# Replacements in a minibinder against sigma 54 modulation protein/ribosomal protein S30EA

Target sequence: MSAVANPATVAECLRVGAGFSQGDRNWIAEQFATLDARLAGFHADATELEVSVKDREARGQKVTLECWIAGRQKIVTTSAEEDLHAALNDVRDDLRRRLNDAKTRQEPRNNKRLRDTGQPEAGQPEAGPDGGDLDDDAPRADAGTA

Starting binder: STSEEDLEYLFNTFVDEIKDYIDNKSEEGKEQIIKFITILRRHGEKRGDPALLMQAYSHREIAYSVFLYVAAQ

Folding the sequences together gives this model.
Amino acid sequence: MSAVANPATVAECLRVGAGFSQGDRNWIAEQFATLDARLAGFHADATELEVSVKDREARGQKVTLECWIAGRQKIVTTSAEEDLHAALNDVRDDLRRRLNDAKTRQEPRNNKRLRDTGQPEAGQPEAGPDGGDLDDDAPRADAGTA
Amino acid sequence: STSEEDLEYLFNTFVDEIKDYIDNKSEEGKEQIIKFITILRRHGEKRGDPALLMQAYSHREIAYSVFLYVAAQ
Repeated sequence: MSAVANPATVAECLRVGAGFSQGDRNWIAEQFATLDARLAGFHADATELEVSVKDREARGQKVTLECWIAGRQKIVTTSAEEDLHAALNDVRDDLRRRLNDAKTRQEPRNNKRLRDTGQPEAGQPEAGPDGGDLDDDAPRADAGTA
Repeated sequence: STSEEDLEYLFNTFVDEIKDYIDNKSEEGKEQIIKFITILRRHGEKRGDPALLMQAYSHREIAYSVFLYVAAQ
């Protein structure tokens, strides 16, 4: 594996979507900055994070964080926590767990067993239950890859 | 500007996504291809990087041809 010349970071790759404004971008990027360690293996020019909120600061608030990495399944995490910062922490932490999960990686190229892009595939909740740990994420032997 | 090694990585990643789309014809795969092109163009514009912009343009042309081919199947 080559060293990544332009590694992805939250500061470079985050966009704010519906319910947030550009004035929100920097403080959200700072709150999400712990994701940088998980993103560093991906190319910034092939990575985007997009965060949005429905019904901000009101009943029914729902935060969504989407992660697009070329060659990999889109990751979507959501939180209905009433406190906005708690909801942002939830989706960040869920994404961190999913980025550790080998099931969301596209490897190898030759149409092998992990080509399934199937977040929309019914009956397969693909949340990565295992969160937080950085450093040694690749070949975990347990079910945390799901 | 973006190195030849990085451009090659980005192109190979795009080709893999294209192959996947041809095999599976999924809306998710189409969405991912379109998003990848958008990300490349946006970063090329932000950084003023003509090599990256050229690659985004080339990927778009390839993707359009592939989308038409798949639609004709």

All structures and binding changes are computational predictions, not laboratory measurements.

## 1. p.Glu31Pro + p.Ile39Val

Against the template (the best design so far, initially the starting binder), p.Glu31Pro + p.Ile39Val loses heavily on predicted affinity. In binder helix 2, Glu31 contacts target Trp68 and Lys74, while Ile39 covers target Asp45 through Glu48. The variant cannot be placed reliably. Proline may distort the helix, and valine may cover less surface.

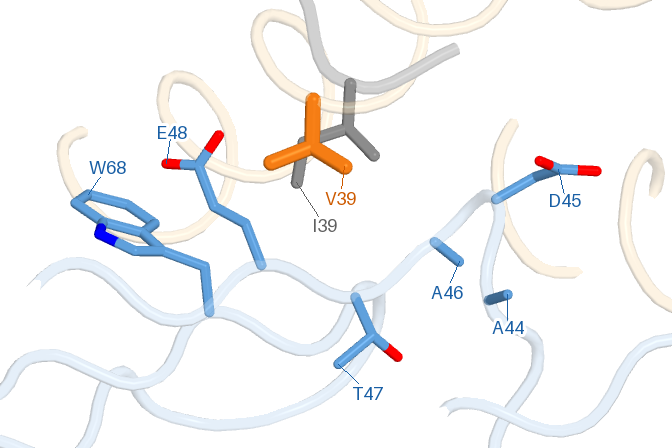
p.Ile39Val on the template's pose near target Asp45 to Glu48 and Trp68, with the old side chain gray, the new orange and target residues blue. Here and below, any dashes link polar atoms that lie close in one sampled model; the text counts only contacts that most of the models share.

## 2. p.Gln55Leu

In the model, p.Gln55Leu renders the binder stickier and enters the template. Neither side chain at this helix 3 position contacts the target consistently. The pose shifts, but contacts do not explain the gain.

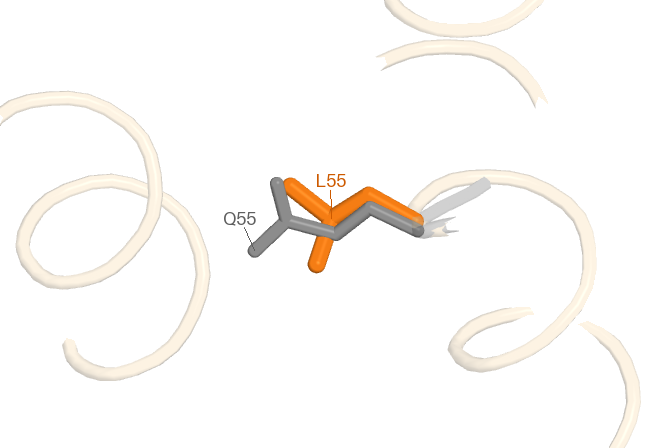
p.Gln55Leu, with no target residue close enough to draw.

## 3. p.Gln32Asn + p.His43Arg

The affinity of p.Gln32Asn + p.His43Arg is estimated to exceed the template's, and both helix 2 replacements are kept. Position 32 trades a hydrogen bond to the target's Arg72 backbone for packing against Trp68. Binder His43 hydrogen-bonds to target Asp45 and the Ala44 backbone; in a shifted pose, the longer arginine reaches the backbones of both Ala44 and Thr47. Binder Glu31 loses its contacts.

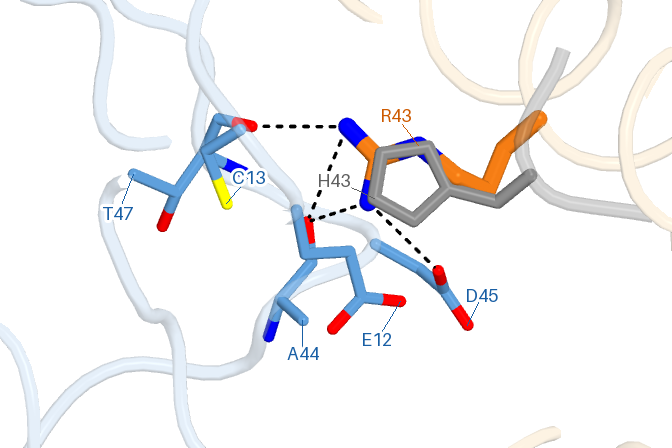
p.His43Arg near target Ala44, Asp45 and Thr47.

## 4. p.Glu28Leu + p.Lys46Thr

The binder bearing p.Glu28Leu + p.Lys46Thr is predicted to stick far worse than the template. In helix 2, Glu28 only grazes target Gln73, and Lys46 lies near the like-charged target Arg25. Neither new residue makes a lasting contact, and such marginal changes leave the loss unexplained.

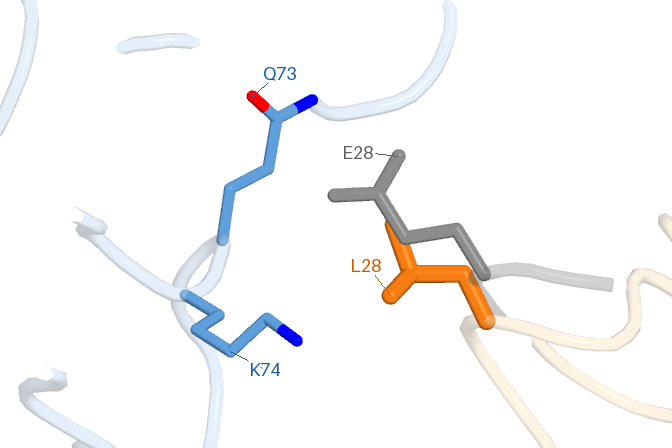
p.Glu28Leu near target Gln73 and Lys74.

## 5. p.Glu31Lys + p.Leu40Phe

In silico, p.Glu31Lys + p.Leu40Phe should lower affinity sharply. Position 31 remains disengaged. Leu40 rests against target Asp45, and phenylalanine also reaches Ala46 as the pose shifts. The bulkier ring may displace helix 2, although the charge reversal could also contribute.

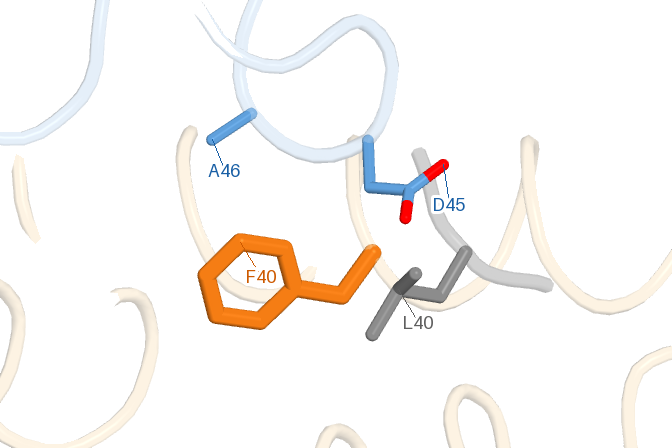
p.Leu40Phe beside target Asp45 and Ala46.

## 6. p.Arg43Tyr + p.Arg47Lys

Modelling p.Arg43Tyr + p.Arg47Lys suggests much poorer binding, with no dependable placement. In the template, Arg43 hydrogen-bonds to the target backbone and Arg47 forms a salt bridge with target Asp45. Lysine preserves the charge, but tyrosine lacks both arginine's charge and its multiple hydrogen-bond donors, a plausible cost.

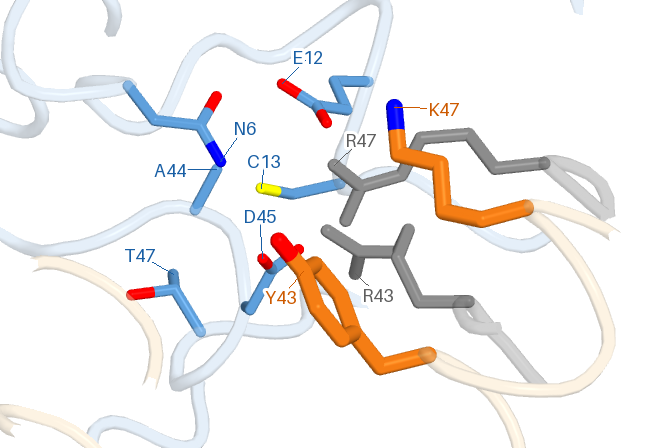
p.Arg43Tyr + p.Arg47Lys on the template's pose near target Glu12, Ala44, Asp45 and Thr47.

## 7. p.Glu31Asp + p.Arg47Glu

Against the template, p.Glu31Asp + p.Arg47Glu loses badly on computed affinity. Position 31 still makes no stable contact. Glu47 replaces the salt bridge with a negative charge near target Glu12 and Asp45, and the pose shifts, probably through repulsion.

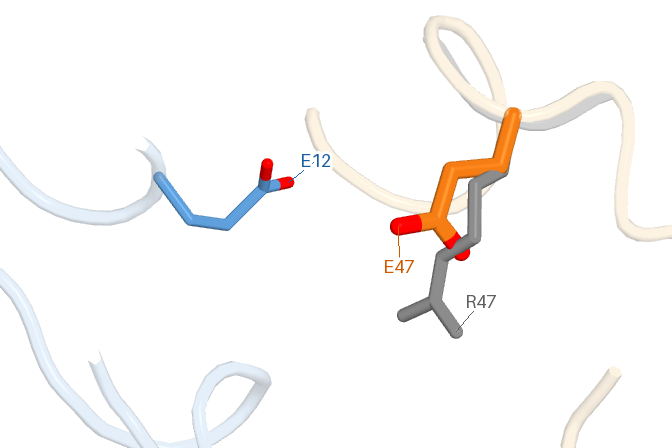
p.Arg47Glu near target Glu12, with the old binder overlaid on the new pose.

## 8. p.Leu10Asp + p.Leu52Asn

As modelled, p.Leu10Asp + p.Leu52Asn renders the binder far less sticky and leaves its position uncertain. Leu10 in helix 1 lies against target His43 and Asp45, while Leu52 in helix 3 merely brushes Asp45. Aspartate would exchange nonpolar packing for a charge likely repelled by Asp45.

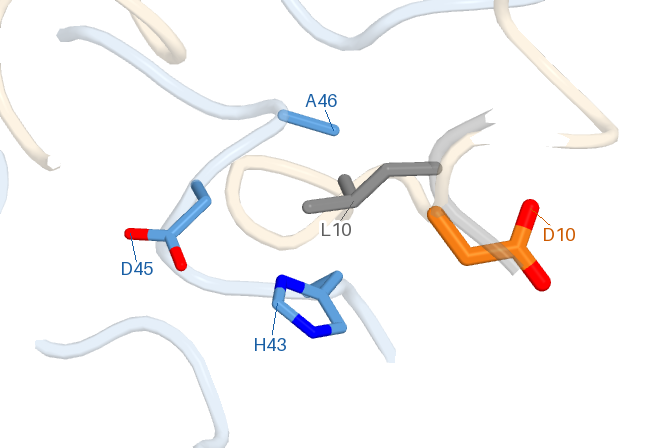
p.Leu10Asp on the template's pose near target His43, Asp45 and Ala46.

## 9. p.Asp6Glu + p.Tyr9Phe

The affinity of p.Asp6Glu + p.Tyr9Phe is estimated to be higher than the template's, and both helix 1 replacements carry forward. Glu6 retains the hydrogen bond and packing with target His43 and, being longer, also touches target Ala5. Phe9 meets His43 as tyrosine does, suggesting that the hydroxyl is dispensable. Either replacement could supply the gain.

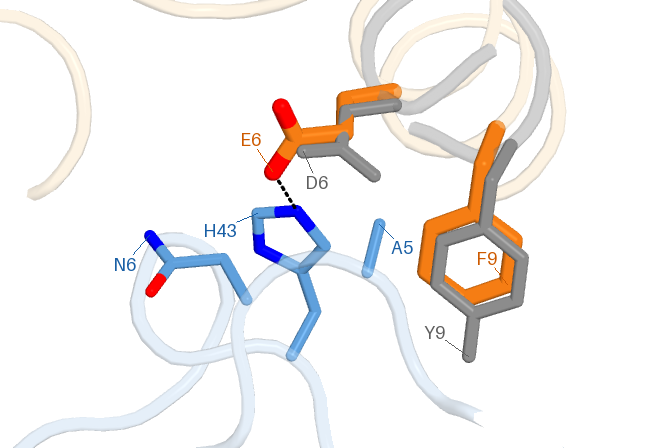
p.Asp6Glu + p.Tyr9Phe near target Ala5, Asn6 and His43.

## 10. p.Arg43His

The binder bearing p.Arg43His is expected to stick much worse than the template. Arg43 now touches target Cys13 and forms a salt bridge with Asp45, besides its backbone bonds to Ala44 and Thr47. Histidine hydrogen-bonds to Asp45 in a shifted pose, but loses the bridge and backbone bonds. This reversion isolates arginine's value in the current template.

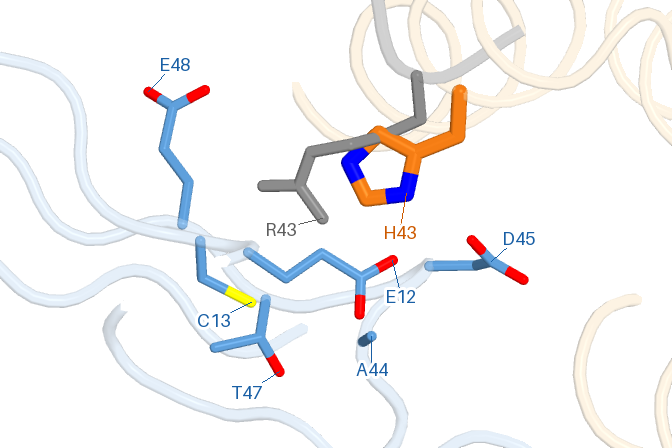
p.Arg43His near target Cys13, Ala44, Asp45 and Thr47.

## 11. p.Lys35Thr

In silico, p.Lys35Thr should greatly lower affinity. Lys35 in helix 2 pairs with target Glu48 and lies against Trp68. The short, neutral threonine does neither, only skimming target Ile69, Ala70 and Arg72 as the pose moves. Both reach and charge probably matter.

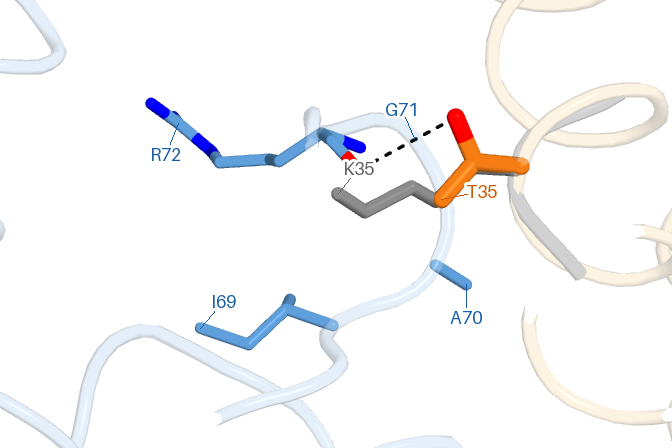
p.Lys35Thr near target Ile69 to Arg72, with the old binder overlaid on the new pose.

## 12. p.Glu28Asp + p.Arg43Leu

Modelling p.Glu28Asp + p.Arg43Leu suggests far poorer binding and yields no trustworthy complex. Glu28 has only a glancing contact with target Gln73. Leucine cannot reproduce Arg43's hydrogen bonds or salt bridge, a likely cost, though one not isolated here.

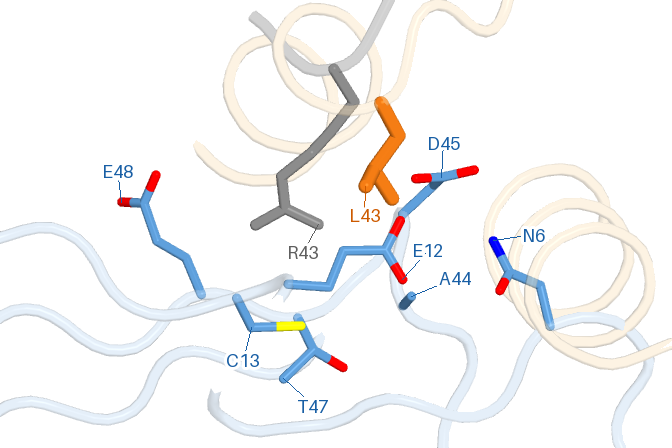
p.Arg43Leu on the template's pose near target Ala44, Asp45 and Thr47.

## 13. p.Arg43Lys

Against the template, p.Arg43Lys loses heavily on predicted affinity. Lysine keeps the bond to the target's Ala44 backbone, but misses Thr47 and pairs with Glu12 instead of Asp45. The pose shifts, and binder Asn32 and Phe36 lose contacts with target Trp68. Positive charge alone appears insufficient without arginine's branched guanidinium group.

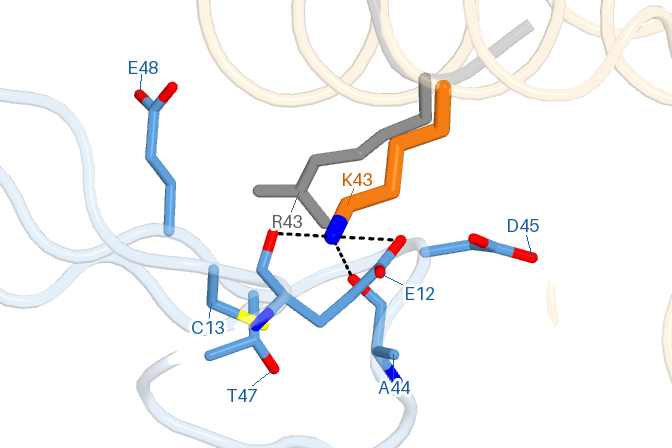
p.Arg43Lys near target Glu12, Ala44, Asp45 and Thr47.

## 14. p.Lys35Glu + p.Arg42Glu

In the model, p.Lys35Glu + p.Arg42Glu renders the binder much less sticky, without a well-defined pose. Both original helix 2 residues form salt bridges with target Glu48, so the reversals probably turn attraction into repulsion.

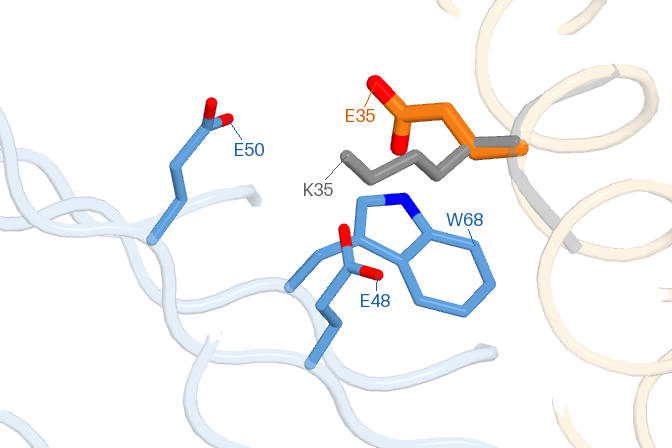
p.Lys35Glu on the template's pose near target Glu48, Glu50 and Trp68.

## 15. p.Arg42Pro

The affinity of p.Arg42Pro is estimated to fall far below the template's, and its placement is unresolved. Arg42 pairs with target Glu48 and leans against target Arg15 despite their like charges. Proline cannot form that salt bridge and may also kink helix 2.

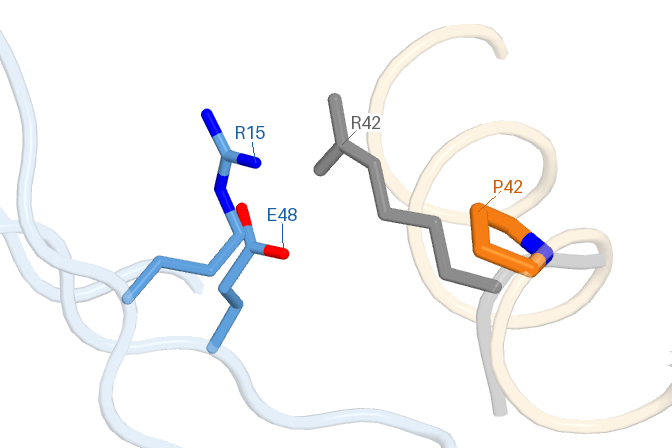
p.Arg42Pro on the template's pose near target Arg15 and Glu48.

## 16. p.Leu10Tyr + p.Arg42Glu

The binder bearing p.Leu10Tyr + p.Arg42Glu is predicted to stick far worse than the template, and no reliable pose emerges. Tyrosine may crowd Leu10's site against target His43 and Asp45. Glu42 could complement target Arg15 but would probably repel Glu48. The two effects cannot be separated.

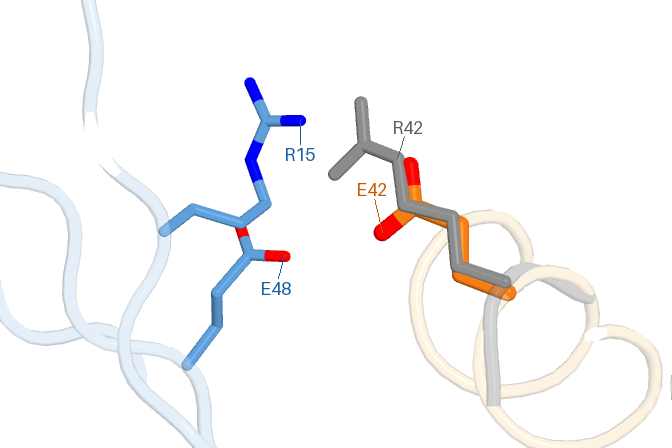
p.Arg42Glu on the template's pose near target Arg15 and Glu48.

## 17. p.Asn32Met + p.Arg47Lys

In silico, p.Asn32Met + p.Arg47Lys should lower affinity. Asn32 hydrogen-bonds to target Trp68 in this template, whereas methionine only rests against it. Lys47 preserves arginine's salt bridges with target Glu12 and Asp45. The loss may reflect the missing hydrogen bond or the shifted pose, which costs binder Leu10 and Ile39 some packing.

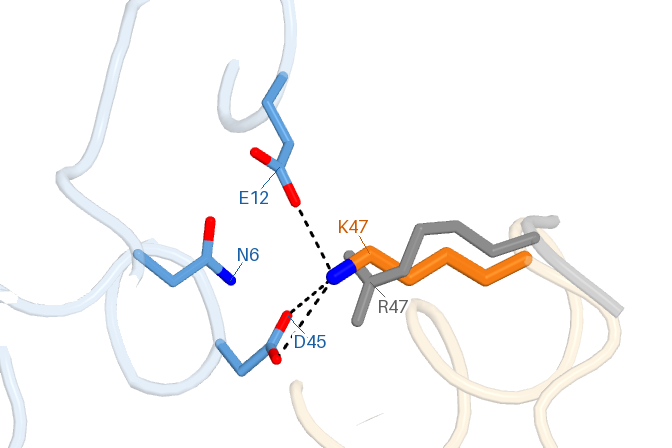
p.Arg47Lys near target Asn6, Glu12 and Asp45.

## The resulting binder and the target's preferences

Design 9 is the best overall and is predicted to bind far better than the start. It carries p.Asp6Glu + p.Tyr9Phe + p.Gln32Asn + p.His43Arg + p.Gln55Leu.

Final binder: STSEEELEFLFNTFVDEIKDYIDNKSEEGKENIIKFITILRRRGEKRGDPALLMLAYSHREIAYSVFLYVAAQ

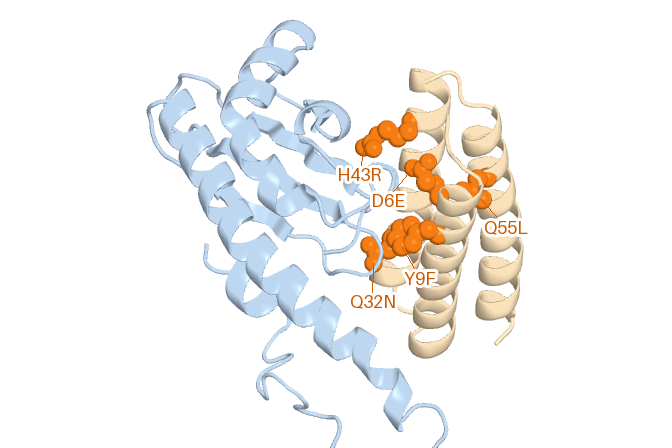
The final complex, with the target pale blue, the binder pale orange and side chains that differ from the start as orange spheres.

The predictions favor long, positive side chains along binder helix 2, facing the target's acidic residues. Single replacements best support Arg43, which engages target Asp45 and the Ala44 and Thr47 backbones, and Lys35, which meets target Glu48 and Trp68. Binder Arg42 adds a salt bridge to Glu48, and Arg47 to Glu12 and Asp45.

Around these charges, the favored binder packs nonpolar Phe36, Ile39 and Leu40 across the target surface between Asp45 and Trp68, while polar Asn32 hydrogen-bonds to Trp68. On helix 1, hydrogen-bonding Glu6 and nonpolar Phe9 and Leu10 surround target His43. Binder Leu55 helps without an evident contact.

The predictions disfavor histidine or lysine at binder position 43, threonine at 35 and proline within helix 2. Paired replacements also argue, less directly, against acidic residues at 10, 35, 42 or 47 and aromatic rings at 10 or 40.